A protein surface that mixes oily side chains with acidic groups and exposed backbone poses a double problem: a binder must cover the nonpolar parts without leaving buried polar groups unpaired. The site here, formed from strands, loops and short helical stretches of a DNA breaking-rejoining protein from Hyphomicrobiales, was such a surface.

Target sequence: MKRSMSRAAVCVLLAWLPSAAGAQKTQTVRFPAGPTGTTIEASVTGDSYADYKLAVRSGQVMRVTLDPETVYFNILPPGSEGEAIFIGSMEGGSFSGTLSMDGIYTIRVYQMGAAADEGRTRGFTIDVGVK

The starting design was a three-helix minibinder of 69 residues: SEEEERNERELEEIIAELRRKFGSMHDPRKLYEETKEFFAEKIAAAPEELLPALVALAEKYLERVKKNQ

Here is the predicted structure of the unmutated complex.
Amino acid sequence: MKRSMSRAAVCVLLAWLPSAAGAQKTQTVRFPAGPTGTTIEASVTGDSYADYKLAVRSGQVMRVTLDPETVYFNILPPGSEGEAIFIGSMEGGSFSGTLSMDGIYTIRVYQMGAAADEGRTRGFTIDVGVK
Amino acid sequence: SEEEERNERELEEIIAELRRKFGSMHDPRKLYEETKEFFAEKIAAAPEELLPALVALAEKYLERVKKNQ
């Protein structure tokens, strides 16, 4: 149960307007790059993200699958503040593609709609490979 | 064919723009509405040769976003 944001909220609003977007929690986990893959079972709650970062080189092919289809993932290239190279809520639960940049890519796992709004926790399995 | 290759490039550019524009959008109602407007604009501006592929893409993406709400 959240406490009231009375006095602190007023002062924080003047200082916090630019950082209101940071209220969502982000989980960051390192993935090893390799010719085989890794499979992780994890969960995501409400509006939080689960971020999985991998270091890759340009020209490598990445494969990502995620189950169930009620949990989504996007792929963000190095340096992205919002641009994706894959949007799972539009494109589905599987990605296979050649990466065009050297650096750290982020696979961002999230929920949408009622599950996110109601604070539900959903388990998921993500399988990631890079060759 | 040269025409098919040009159409593929144009379609890939549209998909890339869509990914840049909507990669951080988390509100499913807003996502559906803005994606619909995006494709309506692209369809209105596209050469006729691209229209069958573009309409098929739009139907596929919009149907998925609608199902995920």

All structures and binding effects described here were inferred by computation, not observed in experiments. Each round made one replacement in the running best, which at first was the starting design.

Round 1 changed valine 65 to tryptophan in the binder's third helix, where the valine rested against the target's Met90. The predicted effect was negative, and the variant could not be placed reliably on the target. One inference was that the space beside the methionine suited a compact branched side chain better than a bulky indole.

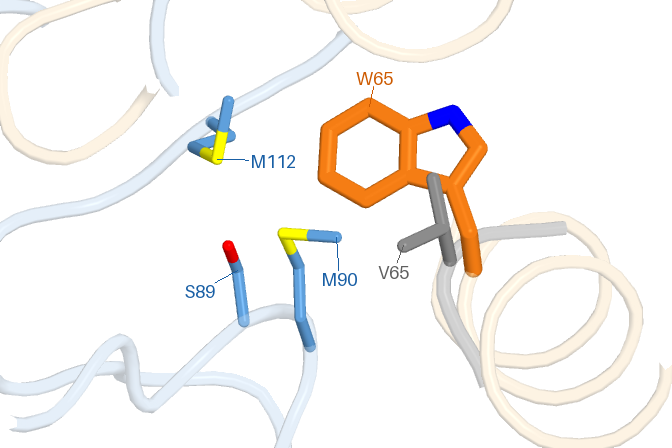
Valine 65 to tryptophan near target Ser89, Met90 and Met112, with the old side chain in gray, the new one in orange and target residues in blue. Only one of the repeated predictions is pictured each time, with dashes for its possible hydrogen bonds; the text goes by what most predictions agree on, which may be fewer bonds.

Round 2 took arginine 19 to glutamate in the first helix. The arginine lay against the target's Ile85 and Ile87, hydrogen-bonded to the Ile85 backbone and formed a salt bridge with Glu91. The replacement was expected to hurt. No dependable bound structure emerged, but glutamate's side chain could not have donated that hydrogen bond, and its charge would probably have repelled Glu91.

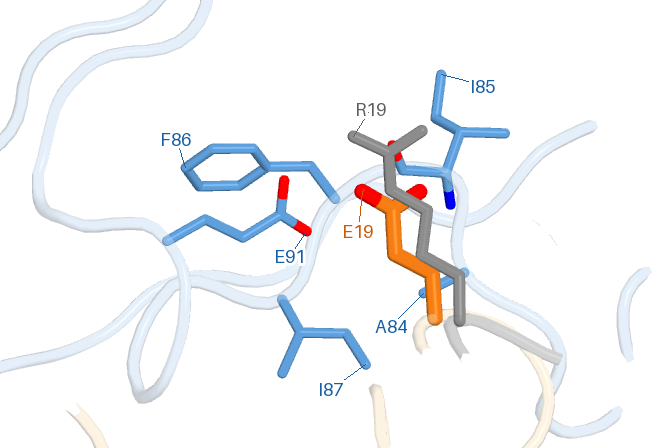
Arginine 19 to glutamate, laid onto the earlier design's pose, with target Ile85, Ile87 and Glu91.

Further along the first helix, round 3 converted phenylalanine 22 to leucine, removing a ring that touched the target's Met90. The variant was a poorer predicted binder. Its position on the target was uncertain, though the result suggested that hydrophobicity alone did not substitute for the ring's size or flat shape.

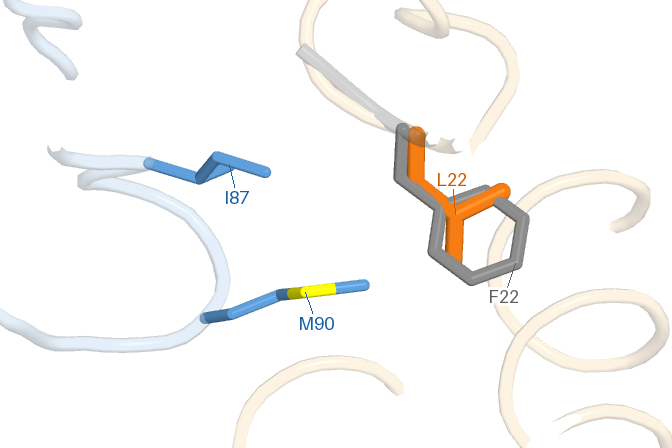
Phenylalanine 22 to leucine, beside target Ile87 and Met90.

Round 4 changed leucine 31 to phenylalanine in the second helix, at another contact with the target's Met90. Predicted binding was about the same, and leucine stayed. The new ring reached both Met90 and Met112, while the binder's Phe22 lost its contact with Met90, so one contact may simply have been traded for another.

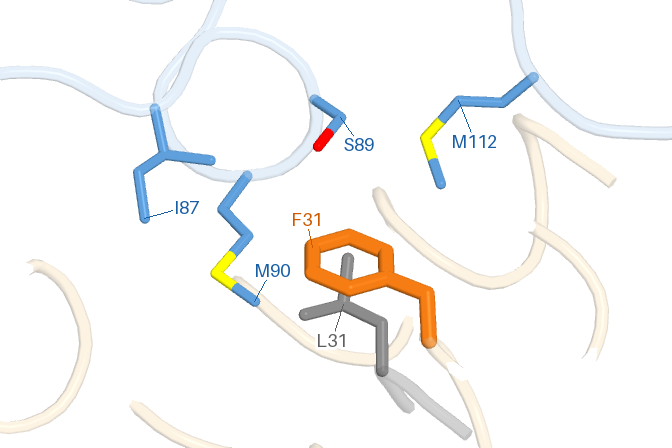
Leucine 31 to phenylalanine, with target Ile87, Ser89, Met90 and Met112.

In round 5, the replacement was arginine 19 to lysine, keeping a positive charge on the residue that engaged the target's Ile85, Ile87 and Glu91. The result was a predicted loss, with no trustworthy binding geometry. Charge alone was apparently insufficient. Arginine's broad guanidinium group can donate hydrogen bonds to separate partners, and lysine's single amino group may have been unable to serve both the backbone and the glutamate.

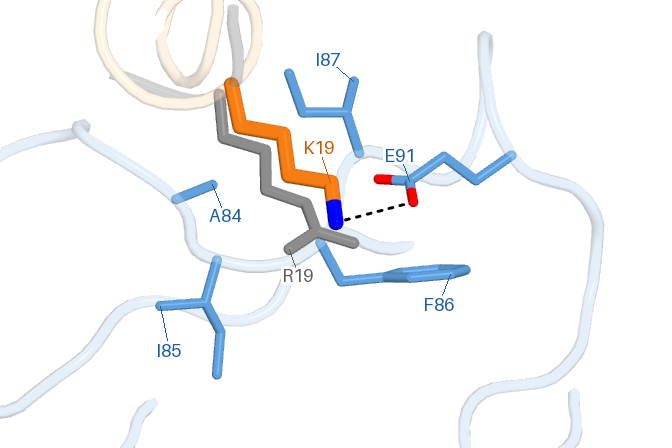
Arginine 19 to lysine, near target Ile85, Ile87 and Glu91.

Round 6 changed glycine 23 to aspartate in the loop after the first helix, where the glycine backbone hydrogen-bonded to the target's Asn74. This was expected to hurt, and the arrangement of the complex became unclear. Glycine fits tight spaces and permits unusual backbone angles, so a charged side chain may have crowded the contact or distorted the turn.

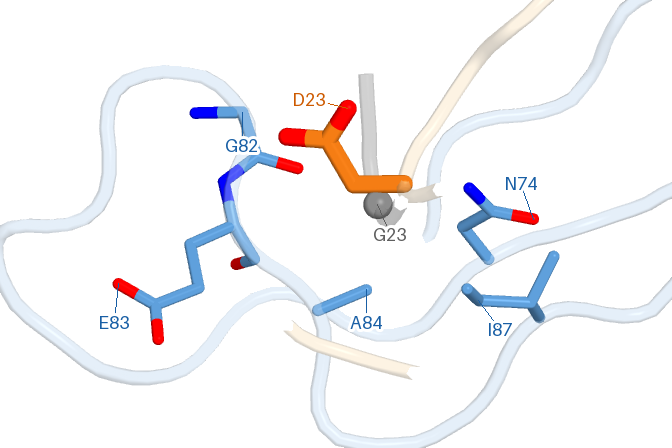
Glycine 23 to aspartate, with target Asn74, Gly82, Glu83 and Ile87.

Round 7 took arginine 19 to tyrosine, putting an aromatic ring in place of the side chain that met the target's two isoleucines and Glu91. The predicted effect was negative, and no reliable contacts could be assigned. Together with the glutamate and lysine results, this suggested that the site favored arginine's combination of reach, charge and hydrogen bonding.

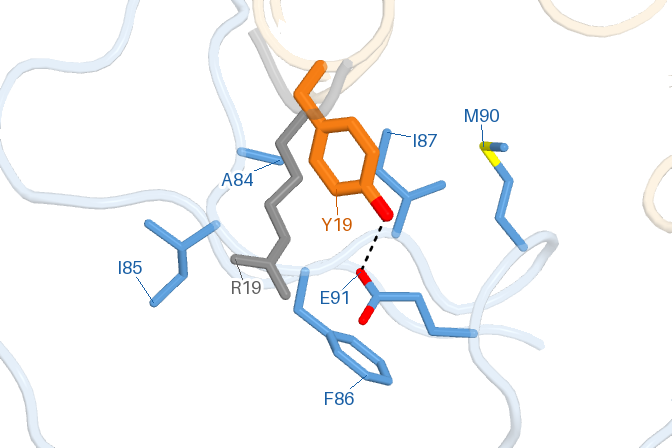
Arginine 19 to tyrosine, among target Ile85, Ile87, Met90 and Glu91.

Round 8 changed phenylalanine 22 to tyrosine, adding a hydroxyl to the ring that lay against the target's Met90. The predicted effect was neutral, so phenylalanine was retained. The tyrosine only grazed Ile87 and Met90. Because it was tolerated and leucine was not, the ring may have mattered more for the binder's own shape than for direct contact.

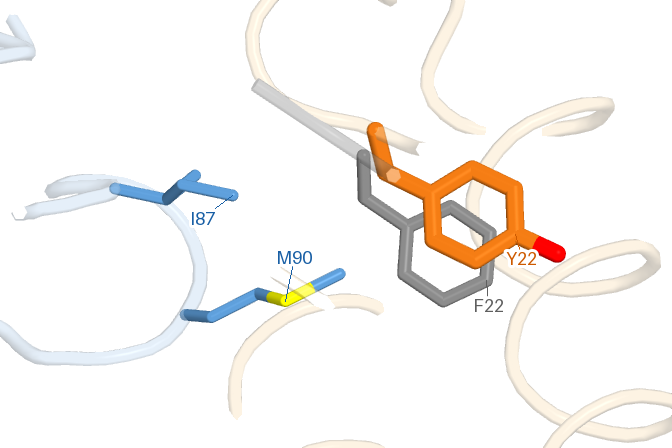
Phenylalanine 22 to tyrosine, beside target Ile87 and Met90.

In the binder's loop, round 9 converted serine 24 to threonine at a contact with the target's Gly82. Predicted binding was essentially unchanged, and serine remained. Threonine touched the same glycine, its extra methyl group apparently finding nothing useful to cover.

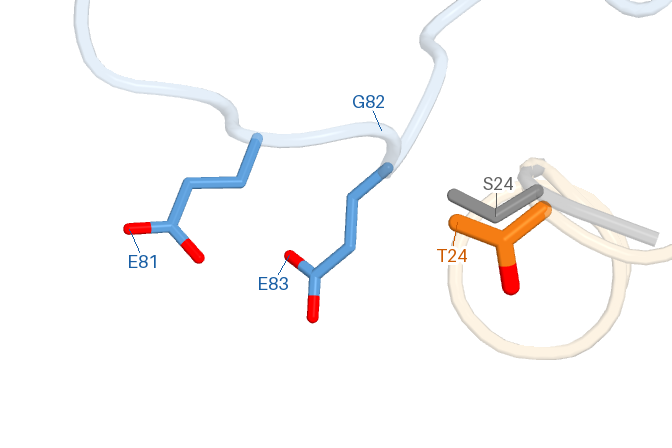
Serine 24 to threonine, with target Glu81, Gly82 and Glu83.

Round 10 changed arginine 20 to lysine in the first helix, where the arginine leaned on the target's Glu83. There was no clear predicted gain or loss, and the running best stood. Lysine preserved the contact. Unlike its neighbor Arg19, this arginine had made no hydrogen bond or salt bridge to the target, which probably made it easier to replace.

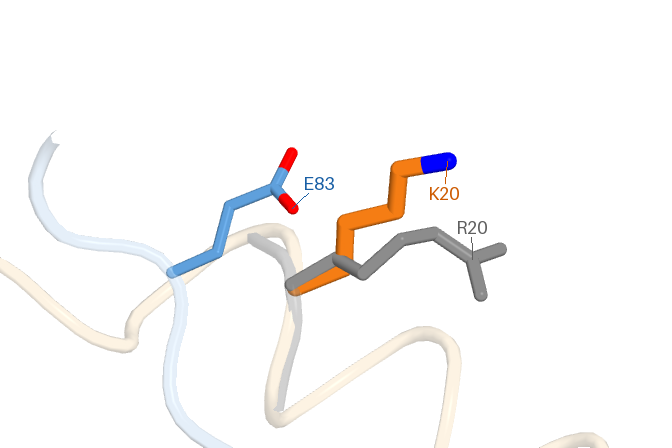
Arginine 20 to lysine, next to target Glu83.

Round 11 took asparagine 68 to alanine at the end of the third helix. The asparagine touched the target's Tyr72 and hydrogen-bonded to the backbone of its Ser89. The variant was a better predicted binder and became the running best. Ala68 kept the Tyr72 contact, added one with Met112 and made a backbone-to-backbone hydrogen bond with the target's Gly113, while the binder's Arg64 lost contact with Ser89. A methyl group plausibly settled against the tyrosine and methionine more easily than an amide, which is costly to strip of water.

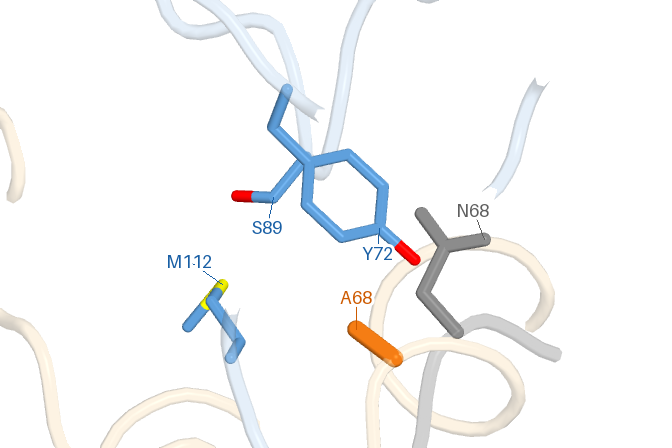
Asparagine 68 to alanine, with target Tyr72, Ser89 and Met112.

With Ala68 in place, round 12 changed methionine 25 to glutamine at a loop position that had no consistent contact with the target. The replacement was expected to help and was carried forward. Gln25 merely brushed the target's Met112, and the hydrogen bond from binder Ala68 to target Gly113 disappeared. These contacts did not explain the gain, although a polar residue may have suited a loop open to water.

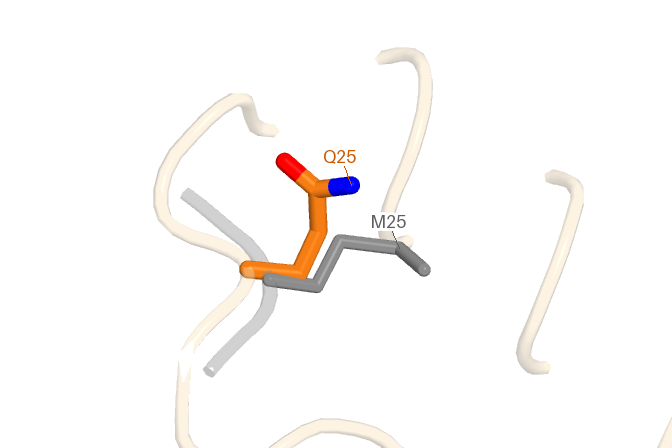
Methionine 25 to glutamine, with no target residue near enough to be drawn.

Round 13 converted tyrosine 61 to histidine in the third helix, where the tyrosine lay across the target's Met90 and Glu91. A large predicted loss followed, and the variant had no well-defined place on the target. The smaller, more polar imidazole probably could not cover the methionine as the tyrosine ring had.

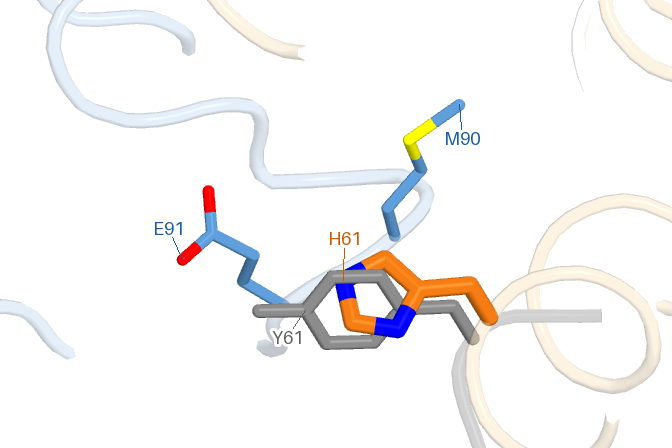
Tyrosine 61 to histidine, beside target Met90 and Glu91.

Round 14 changed histidine 26 to arginine in the loop. In the running best, this histidine rested against the target's Tyr110. The predicted effect was positive, and Arg26 joined Gln25 and Ala68 in the running best. Its partner was still Tyr110, so no new contact accounted for the gain. Arginine may have lain more favorably against the aromatic ring, or its charge may have complemented the target's nearby Asp47.

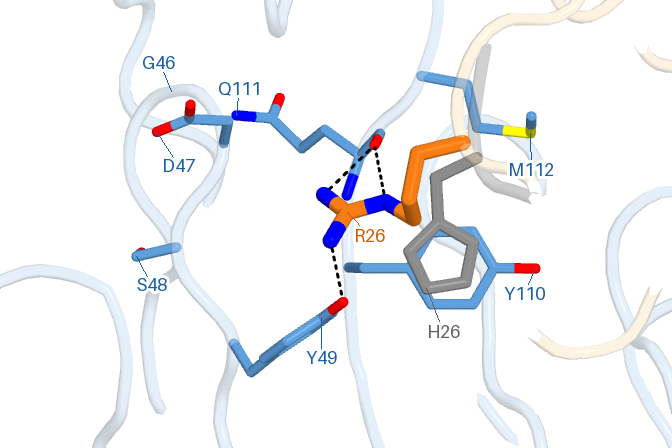
Histidine 26 to arginine, with target Asp47, Tyr49, Tyr110 and Met112.

Round 15 took valine 65 to alanine, shortening a third-helix side chain that touched the target's Met90. This was a far poorer predicted binder, for which no credible bound arrangement was found. Alanine probably left a gap in the packing around the methionine. Since tryptophan had also been unfavorable, the position appeared sensitive to size in both directions.

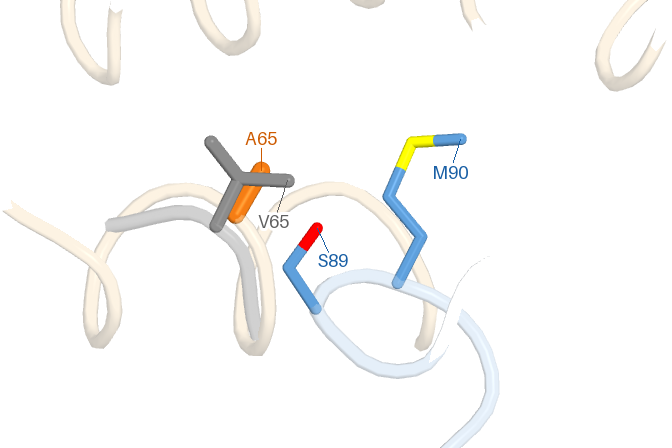
Valine 65 to alanine, near target Ser89 and Met90.

Round 16 changed alanine 68 to asparagine, restoring the starting residue where alanine contacted the target's Tyr72 and Met112. The predicted loss was large, and alanine stayed. Asparagine touched Tyr72 and hydrogen-bonded to both it and the Ser89 backbone, while binder Arg26 and Arg64 gained contacts with target Asp47 and Ser89, respectively. However, the Met112 contact vanished, as did a backbone-to-backbone hydrogen bond between binder Gln69 and target Ala114. As in round 11, close seating of the helix end seemed to matter more than extra side-chain hydrogen bonds.

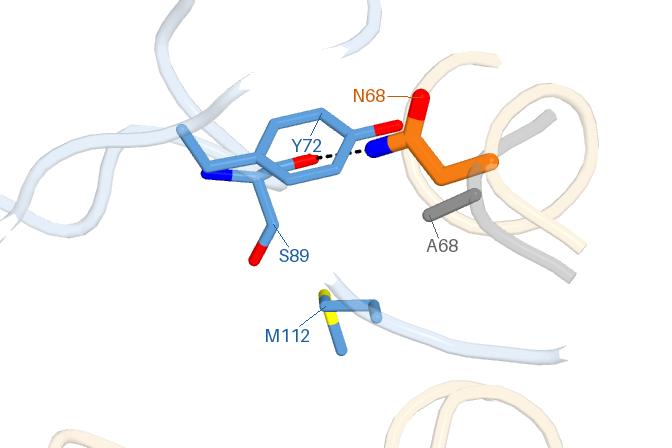
Alanine 68 to asparagine, with target Tyr72, Ser89 and Met112.

The best design overall came from round 14 and carried asparagine 68 to alanine, methionine 25 to glutamine and histidine 26 to arginine. It was a far better predicted binder than the starting design, and its interface was modelled with confidence.

Final sequence: SEEEERNERELEEIIAELRRKFGSQRDPRKLYEETKEFFAEKIAAAPEELLPALVALAEKYLERVKKAQ

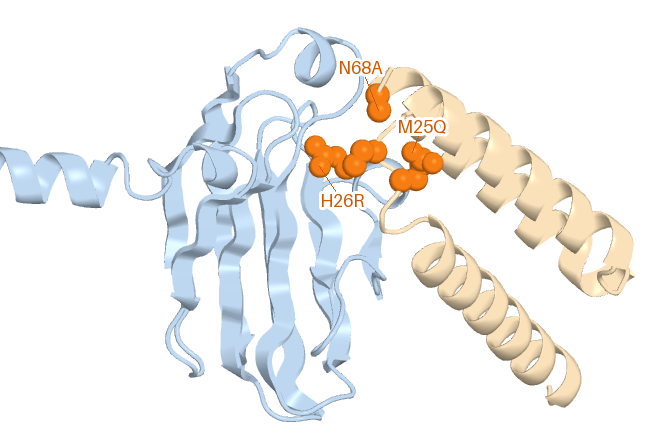
The whole final complex, with the target in pale blue, the binder in pale orange and the side chains that differ from the start as orange spheres.

Taken together, the predictions favored a fitted, largely nonpolar enclosure for the target's Met90, built from binder Leu18, Leu31, Thr35, Tyr61, Arg64 and Val65, with Arg64 also hydrogen-bonding to the methionine's backbone. Among the positions tested, 61 favored tyrosine, 65 favored valine, and 31 accepted leucine or phenylalanine. Nearby position 22 did best with an aromatic ring, although it was not among the final contacts. The polar anchors included binder Arg19, which linked the target's Ile85 backbone and Glu91, and binder Gly23, whose backbone met the target's Asn74.

Around that center, the predictions favored a small alanine at binder position 68 against the target's Tyr72 and Met112, arginine at 26 against its Tyr110 and, for less clear reasons, glutamine at 25. Positions 20 and 24 tolerated conservative replacements. The changes to avoid, by these predictions, were replacing Arg19 even with lysine, putting aspartate at 23, leucine at 22 or histidine at 61, making position 65 much larger or smaller, and returning to asparagine at 68 for the sake of its hydrogen bonds.